How does a protein take hold of a helical surface where oily side chains sit right beside charged ones? Covering the nonpolar patches releases water, but covering a charge costs energy unless it finds a partner. That is the problem posed by our target, a DUF1476 domain-containing protein from Phycisphaerae.

Here is the target sequence: MSGFSKREDAFENKFAFDAEKRFKVEARRNKLLAQWFGDRAKMSADQIAQYAAELIQHDLKKPGDDDVLKKLAADLKARGVTVSETEVRAEMSRCVQIASEQTANEG

And here is our starting nanobody: QVQLQESGGGLVQAGGSLTLSCAVSGLIETINGTGWFRQAPGKEREFVAAINYRGGRTYYTDSVKGRFTISRDNAKNTVFLQMNSLKPEDTAVYYCAANLMDLRGLLYISELYIYWGQGTQVTVSS

Computed backbone of the complex, before any changes:
């Protein structure tokens, strides 16, 4: 995957870097969301790890906060966990803020 | 539960070789790849090498290409990092990590890895 050093390679590297930052923030957010979800659904640590992977996979296929929100809300409903859409959005915003701060501090 | 255990670290002189092992246990069928990351004192954790279990594709950071080789023994569920021509700059704690999804070209992003080992120290002296 390496060895290119041309103007297009520099542009692709910057585009990949911007995408990388987004993936880092989204992955951290999704791990936090999976923990929050699992606590409410009384899931095991392995189940939480698998759910985190599901959220990350979902983002890799369809980027965007609204897609993850819809998946999270549907999954909560399917397990019979009552949480308002306002509460889900608040938690997602909190997780994004935490994930963004962690990614920025690591450079 | 998936568990990762690194071994094979130690002290070696520059120009020497070491083989690191990552024994993978638990729900092995859920794993799609294994990566090696390293962290030197005062530095961020950085990507070293990864192997995608589907297709056996391998990836390396530029500074280790030609010197390090990642491989997997499917029968023993063990991933290896053969490190040759070691330099003092390779001194770090080496971590193995597992991902549960097809990351394709994103195998270098540590946040996409779900399970992590505890690390093994590699020290390369001049």
């Amino acid at each position: 995957m390496s060895g290119f050093s041309k103007r297009e390679d520099a542009f692709e590297n910057k585009f990949a870097f911007d995408a990388e930052k987004r993936f880092k923030v989204e992955a951290r957010r999704n791990k936090l969301l999976a923990q929050w979800f699992g606590d409410r659904a009384k899931m095991s640590a392995d189940q939480i790890a698998q759910y985190a992977a599901e959220l990350i996979q979902h983002d890799l296929k369809k980027p965007g906060d609204d897609d993850v929100l819809k998946k999270l809300a549907a999954d909560l409903k399917a397990r019979g966990v009552t949480v308002s859409e306002t509460e889900v959005r608040a938690e997602m915003s909190r997780c994004v803020q935490i994930a963004s701060e962690q990614t920025a501090n690591e450079g | 539960q998936v568990q990762l255990q690194e071994s094979g670290g130690g002290l070696v002189q520059a120009g020497g070789s070491l083989t690191l092992s990552c024994a993978v246990s638990g729900l092995i069928e859920t794993i799609n790849g294994t990566g090696w990351f390293r962290q030197a004192p005062g530095k961020e954790r950085e990507f070293v090498a990864a192997i995608n279990y589907r297709g056996g594709r391998t990836y390396y950071t530029d500074s280790v290409k030609g010197r390090f080789t990642i491989s997997r023994d499917n029968a023993k569920n063990t991933v290896f990092l053969q490190m040759n021509s070691l330099k003092p700059e390779d001194t770090a704690v080496y971590y193995c990590a597992a991902n549960l999804m097809d990351l394709r070209g994103l195998l270098y992003i540590s946040e996409l890895y779900i399970y992590w080992g505890q690390g093994t120290q590699v020290t390369v002296s001049s």

Every structure and binding outcome you will hear about is computed, and none is measured. Residues are numbered sequentially along each chain, with no antibody numbering scheme.

The nanobody starts out binding mostly through its CDR3 loop, which lies across the target's nonpolar Phe23, Ala49, Ala53, Ile56 and Leu60 and meets its charged Glu20, Lys24, Arg28, Lys31 and Asp46. Each round makes replacements in the best nanobody so far, which I'll call the template, and is judged against it.

If we change tyrosine 108 to lysine, in CDR3, what we see is looser predicted binding. The tyrosine rests against the target's Glu20, whereas the lysine only grazes it. Opposite charges look attractive on paper, but no salt bridge forms, and the flexible chain probably cannot make up for the lost ring. We keep the tyrosine.

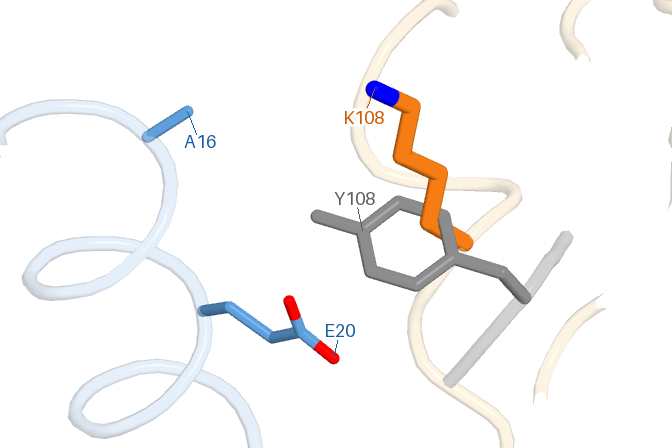
Tyrosine 108 to lysine near the target's Ala16 and Glu20, with the old side chain gray, the new one orange and target residues blue. The close-ups each come from a single predicted structure, whose polar contacts are dashed; a bond that most other predictions lack is treated as absent in the text.

Changing glycine 105 to isoleucine, glutamate 111 to leucine and tyrosine 115 to leucine, all in CDR3, likely disfavors complex formation severely. No reliable bound structure emerges. In the template, Gly105 has no lasting contact, Glu111 forms a salt bridge with the target's Arg28, and Tyr115 hydrogen-bonds to the target's Asp46. Leucine side chains can supply neither bond, and isoleucine may restrict the loop, but we cannot apportion the blame. All three are dropped.

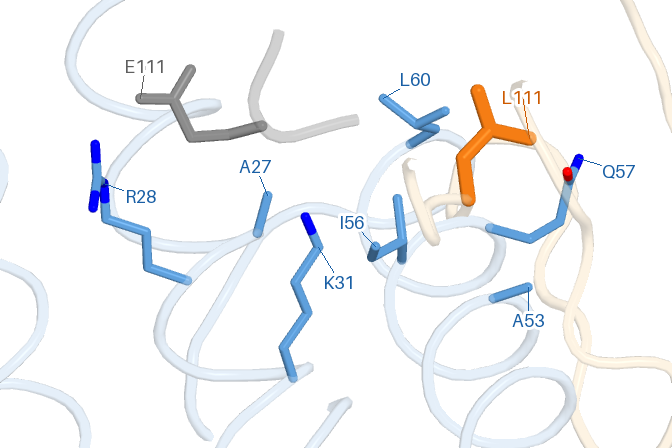
Glutamate 111 to leucine, laid onto the earlier pose, with the target's Ala27, Arg28, Lys31, Ala53, Ile56, Gln57 and Leu60.

A variant taking methionine 101 to leucine, lysine for leucine 106, and isoleucine 114 to phenylalanine is compared with the template, and its predicted binding is better. Within CDR3, Leu101 keeps the target's Ala53 and Ile56 but gives up Leu60, which the binder's Leu103 picks up. Lys106 leans on the target's Phe23, as leucine did. Phe114 retains the target's Ala49 and Ala53 and extends to Lys31, Ala52 and Ile56. That broader coverage is a plausible benefit, though this round cannot separate the replacements. Together they become the template.

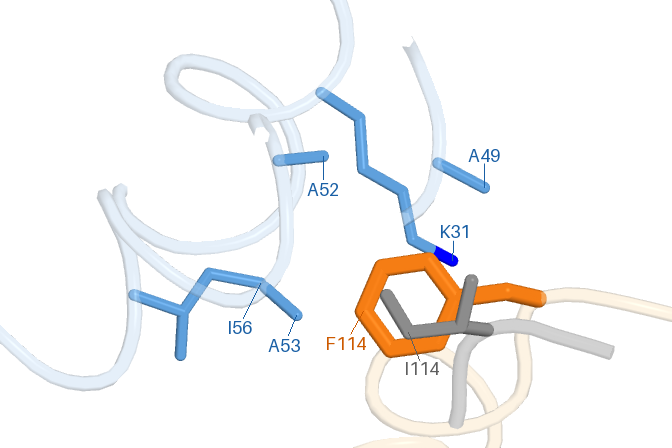
Isoleucine 114 to phenylalanine, with the target's Lys31, Ala49, Ala52, Ala53 and Ile56.

I'd call tyrosine 108 to histidine a predicted winner for binding the target. Where tyrosine simply lies against the target's Glu20, histidine makes a hydrogen bond to it. The smaller ring seems to place a donor at a suitable distance from the acid, something lysine never manages. His108 joins the template.

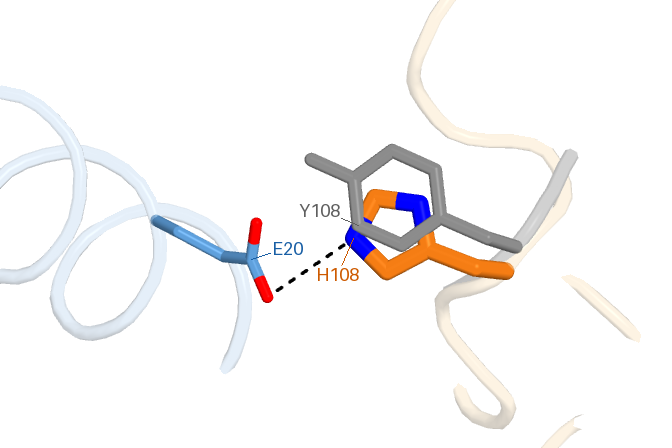
Tyrosine 108 to histidine beside the target's Glu20.

Take tyrosine 113 to leucine, and we should expect much looser binding. The complex no longer settles into a dependable arrangement. This CDR3 tyrosine hydrogen-bonds to the target's Lys31 through backbone, which leucine could also offer, so the contacts don't explain the loss. Perhaps the ring supports the loop's shape. Tyr113 stays.

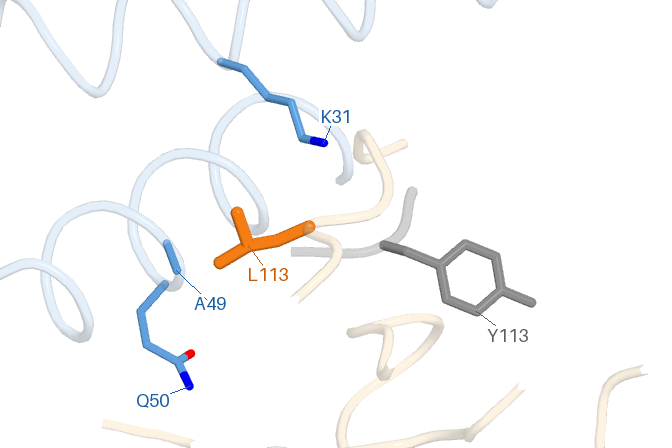
Tyrosine 113 to leucine, laid onto the earlier pose, with the target's Lys31, Ala49 and Gln50.

Changing histidine 108 to serine likely disfavors the complex. The hydrogen bond to the target's Glu20 disappears, serine finds no persistent partner, and the binder's Leu112 slips off the target's Ile56. Serine can donate a hydrogen bond, but it is presumably too short to deliver one here. We keep histidine.

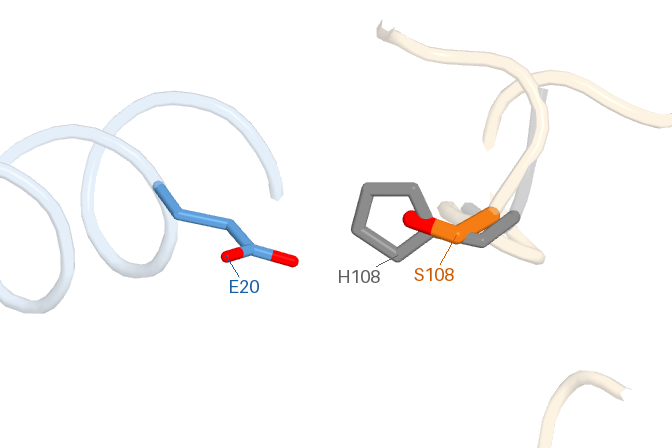
Histidine 108 to serine beside the target's Glu20.

Set against the template, the phenylalanine 114 to glutamine variant is predicted to bind far worse. No credible pose remains. The ring had covered the target's three alanines, Ile56 and part of Lys31. Small alanines leave room for a broad hydrophobic group and offer no side-chain hydrogen bonds, so an amide is probably a poor match. Phe114 is retained.

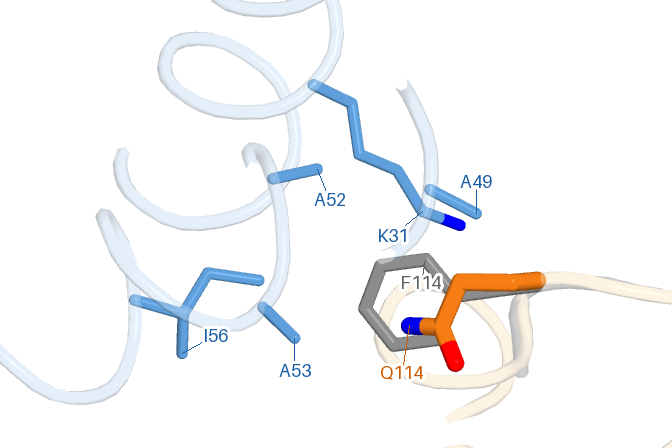
Phenylalanine 114 to glutamine, laid onto the earlier pose, with the target's Lys31, Ala49, Ala52, Ala53 and Ile56.

I'd call isoleucine 109 to asparagine neutral for predicted binding. In this CDR3 position, isoleucine touches the target's Glu20, Phe23 and Lys24, while asparagine keeps only Phe23. The binder's Leu112 also loses the target's Ile56, but its Glu111 gains contact with Ala27 and a salt bridge to Lys31. Those shifts may roughly cancel, and the template is unchanged.

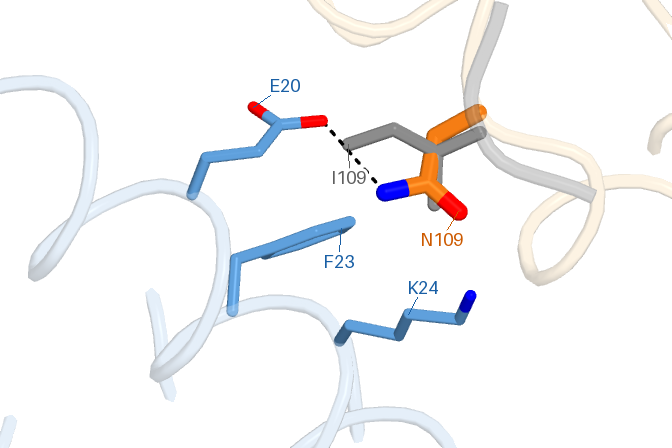
Isoleucine 109 to asparagine, with the target's Glu20, Phe23 and Lys24.

If we introduce lysine 106 to arginine, isoleucine 109 to serine and tyrosine 115 to tryptophan, the modelled binding loosens. Arg106 still meets the target's Phe23, Ser109 touches Phe23 alone, and Trp115 preserves the hydrogen bond to Asp46. Although the binder's Glu111 gains a salt bridge to Lys31, its Gln1 and Tyr113 lose backbone hydrogen bonds, and its Phe114 leaves the target's Ile56. The combination may unseat the loop, and we carry none of it forward.

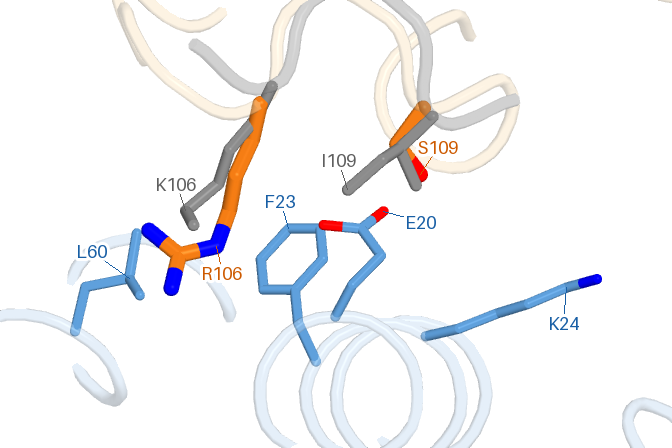
Isoleucine 109 to serine and lysine 106 to arginine, with the target's Glu20, Phe23, Lys24 and Leu60.

Over in CDR1, leucine 27 to phenylalanine likely leaves complex formation unaffected. Leucine sits against the target's Asp46, and the ring merely brushes it. A nonpolar contact with an acid is probably worth little either way. Leucine stays.

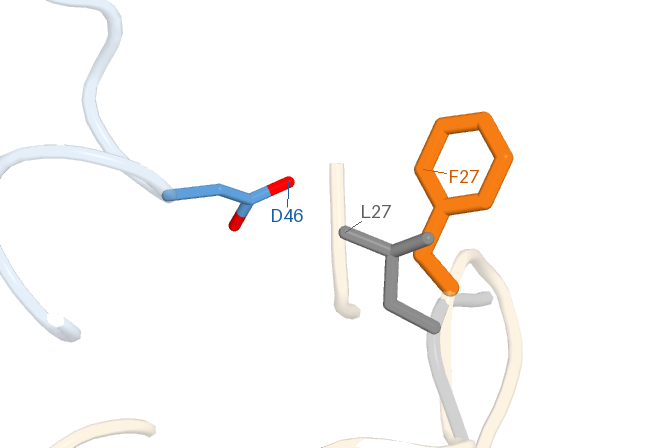
Leucine 27 to phenylalanine beside the target's Asp46.

The leucine 100 to threonine variant, weighed against the template, has far worse computed binding. We get no trustworthy complex. This CDR3 leucine covers the target's Ala49, Gln50 and Ala53, adjoining the patch under the binder's Phe114. Shorter and more polar, threonine would probably leave that surface poorly covered. We keep Leu100.

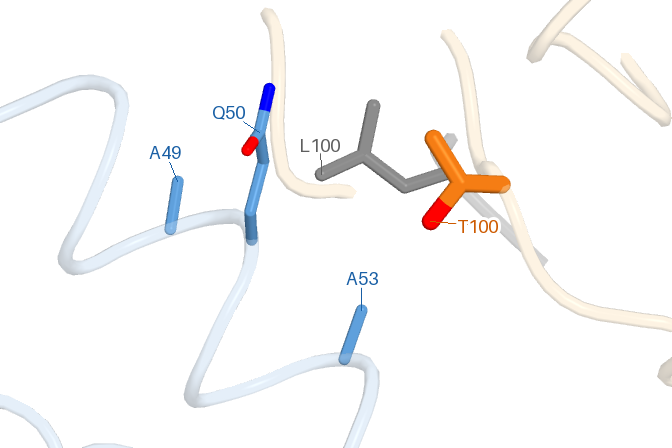
Leucine 100 to threonine, laid onto the earlier pose, with the target's Ala49, Gln50 and Ala53.

Going by the prediction, I'd call serine 110 to glutamate a winner. Both side chains in this CDR3 position hardly reach the target's Lys31, and the binder's Ile109 actually loses contact with Lys24, so direct contacts don't account for the gain. Longer-range attraction to the target's Lys24, Arg28 and Lys31 is one possibility. Glu110 enters the template.

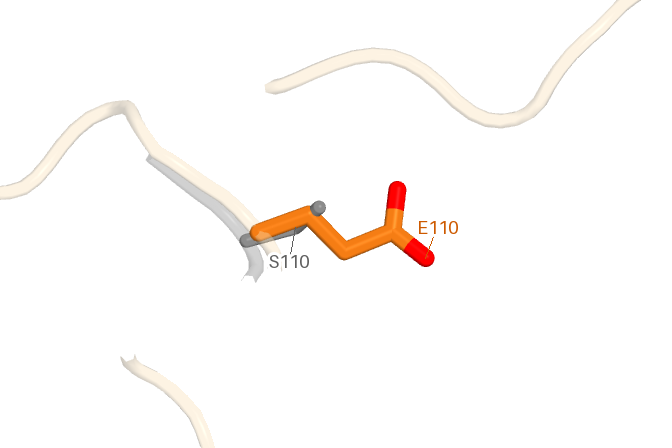
Serine 110 to glutamate, with no target residue close enough to be drawn.

If we change phenylalanine 114 to leucine, what we see is far looser predicted binding. Leucine still touches the target's Lys31, Ala49 and Ala53, but misses Ala52 and Ile56. The binder's Ile109 regains Lys24, evidently without compensating. Being hydrophobic appears insufficient here, and the reach of the ring seems to matter. Phenylalanine stays.

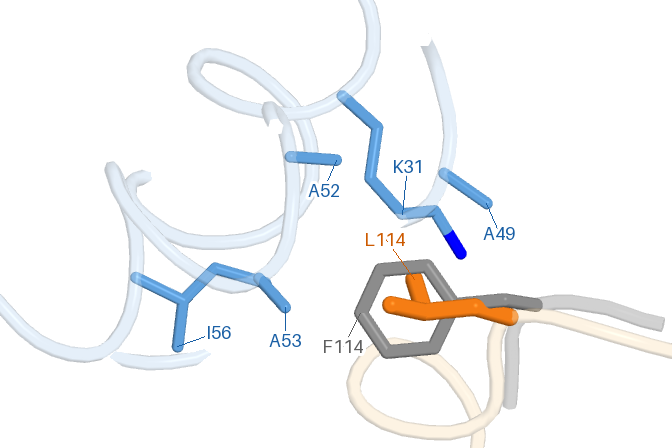
Phenylalanine 114 to leucine, with the target's Lys31, Ala49, Ala52, Ala53 and Ile56.

Changing aspartate 102 to tyrosine likely makes no real difference to complex formation. Neither residue holds a consistent contact with the target, which may be why this CDR3 position tolerates trading a charge for a ring. The template keeps aspartate.

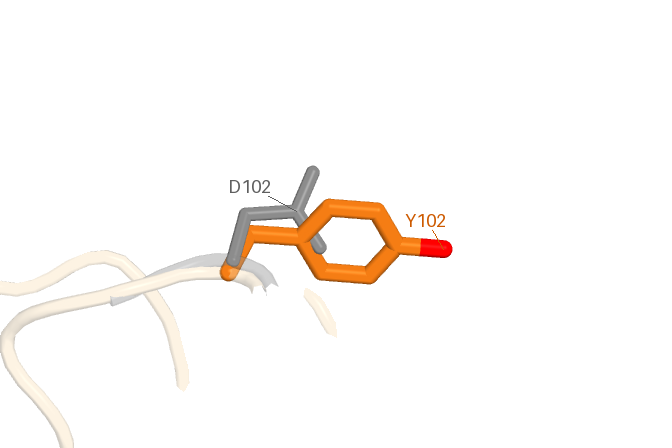
Aspartate 102 to tyrosine, with no target residue near enough to be shown.

Now we compare the template with a variant combining threonine 30 to tyrosine, leucine 103 to glutamine and phenylalanine 114 to glutamate. Its predicted binding is far worse. In CDR1, Tyr30 skims the target's Gln50 just as threonine does, and in CDR3, Gln103 still meets Leu60. Glu114, however, holds only Ala49. A new backbone hydrogen bond from the binder's Asp102 to the target's Gln57 brings no rescue. Given the earlier rounds, I suspect the lost ring, though it isn't isolated here. We discard the set.

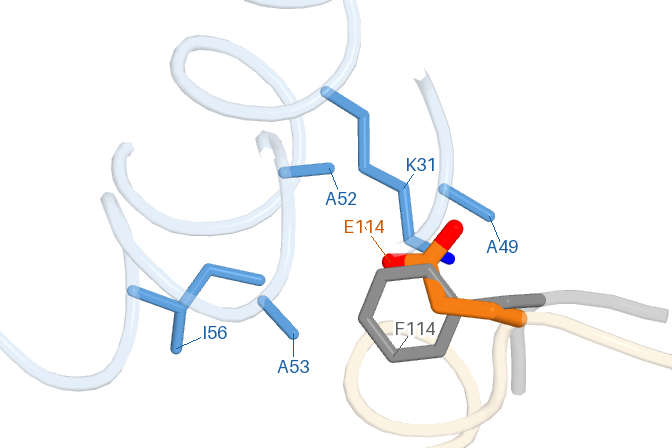
Phenylalanine 114 to glutamate, with the target's Lys31, Ala49, Ala52, Ala53 and Ile56.

I'd call the combination of threonine 30 to isoleucine, arginine 54 to isoleucine and histidine 108 to tyrosine a predicted loser. Ile30 makes fuller contact with the target's Gln50, and position 54, in CDR2, remains unengaged. Tyr108 gives up the hydrogen bond to the target's Glu20, while the binder's Leu101, Ile109 and Leu112 each shed a contact. That fits the earlier preference for histidine, although the other replacements may contribute. The template stands.

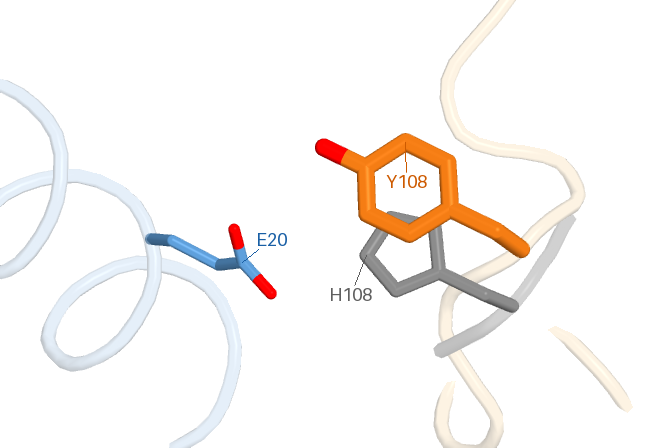
Histidine 108 to tyrosine beside the target's Glu20.

Our best design therefore carries Leu101, Lys106, His108, Glu110 and Phe114. It is predicted to bind far better than the starting nanobody, with moderate confidence in the modelled interface.

Here is its sequence: QVQLQESGGGLVQAGGSLTLSCAVSGLIETINGTGWFRQAPGKEREFVAAINYRGGRTYYTDSVKGRFTISRDNAKNTVFLQMNSLKPEDTAVYYCAANLLDLRGKLHIEELYFYWGQGTQVTVSS

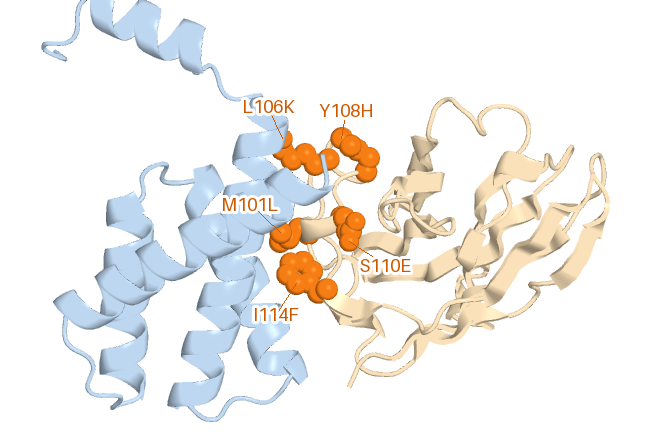
The whole final complex, with the target pale blue, the binder pale orange and side chains that differ from the start as orange spheres.

So what does this target want? The predictions favor a CDR3 that covers the alanine-rich patch with a broad aromatic ring at 114 and a sizeable hydrophobic side chain at 100. At the polar edges, they favor histidine at 108, to hydrogen-bond with the target's Glu20, and glutamate at 110, for less certain reasons. Tyr113 is worth preserving. So, more tentatively, are Glu111, which pairs with the target's Lys24 and Arg28, and Tyr115, which bonds to Asp46, since neither is tested alone.

Binder positions 27, 102 and 109 each tolerate the single replacement tried there. What the predictions warn against is putting smaller or more polar side chains at 100 and 114, losing the ring at 113, and assuming that any positive charge or hydrogen-bond donor at 108 will find the target's Glu20.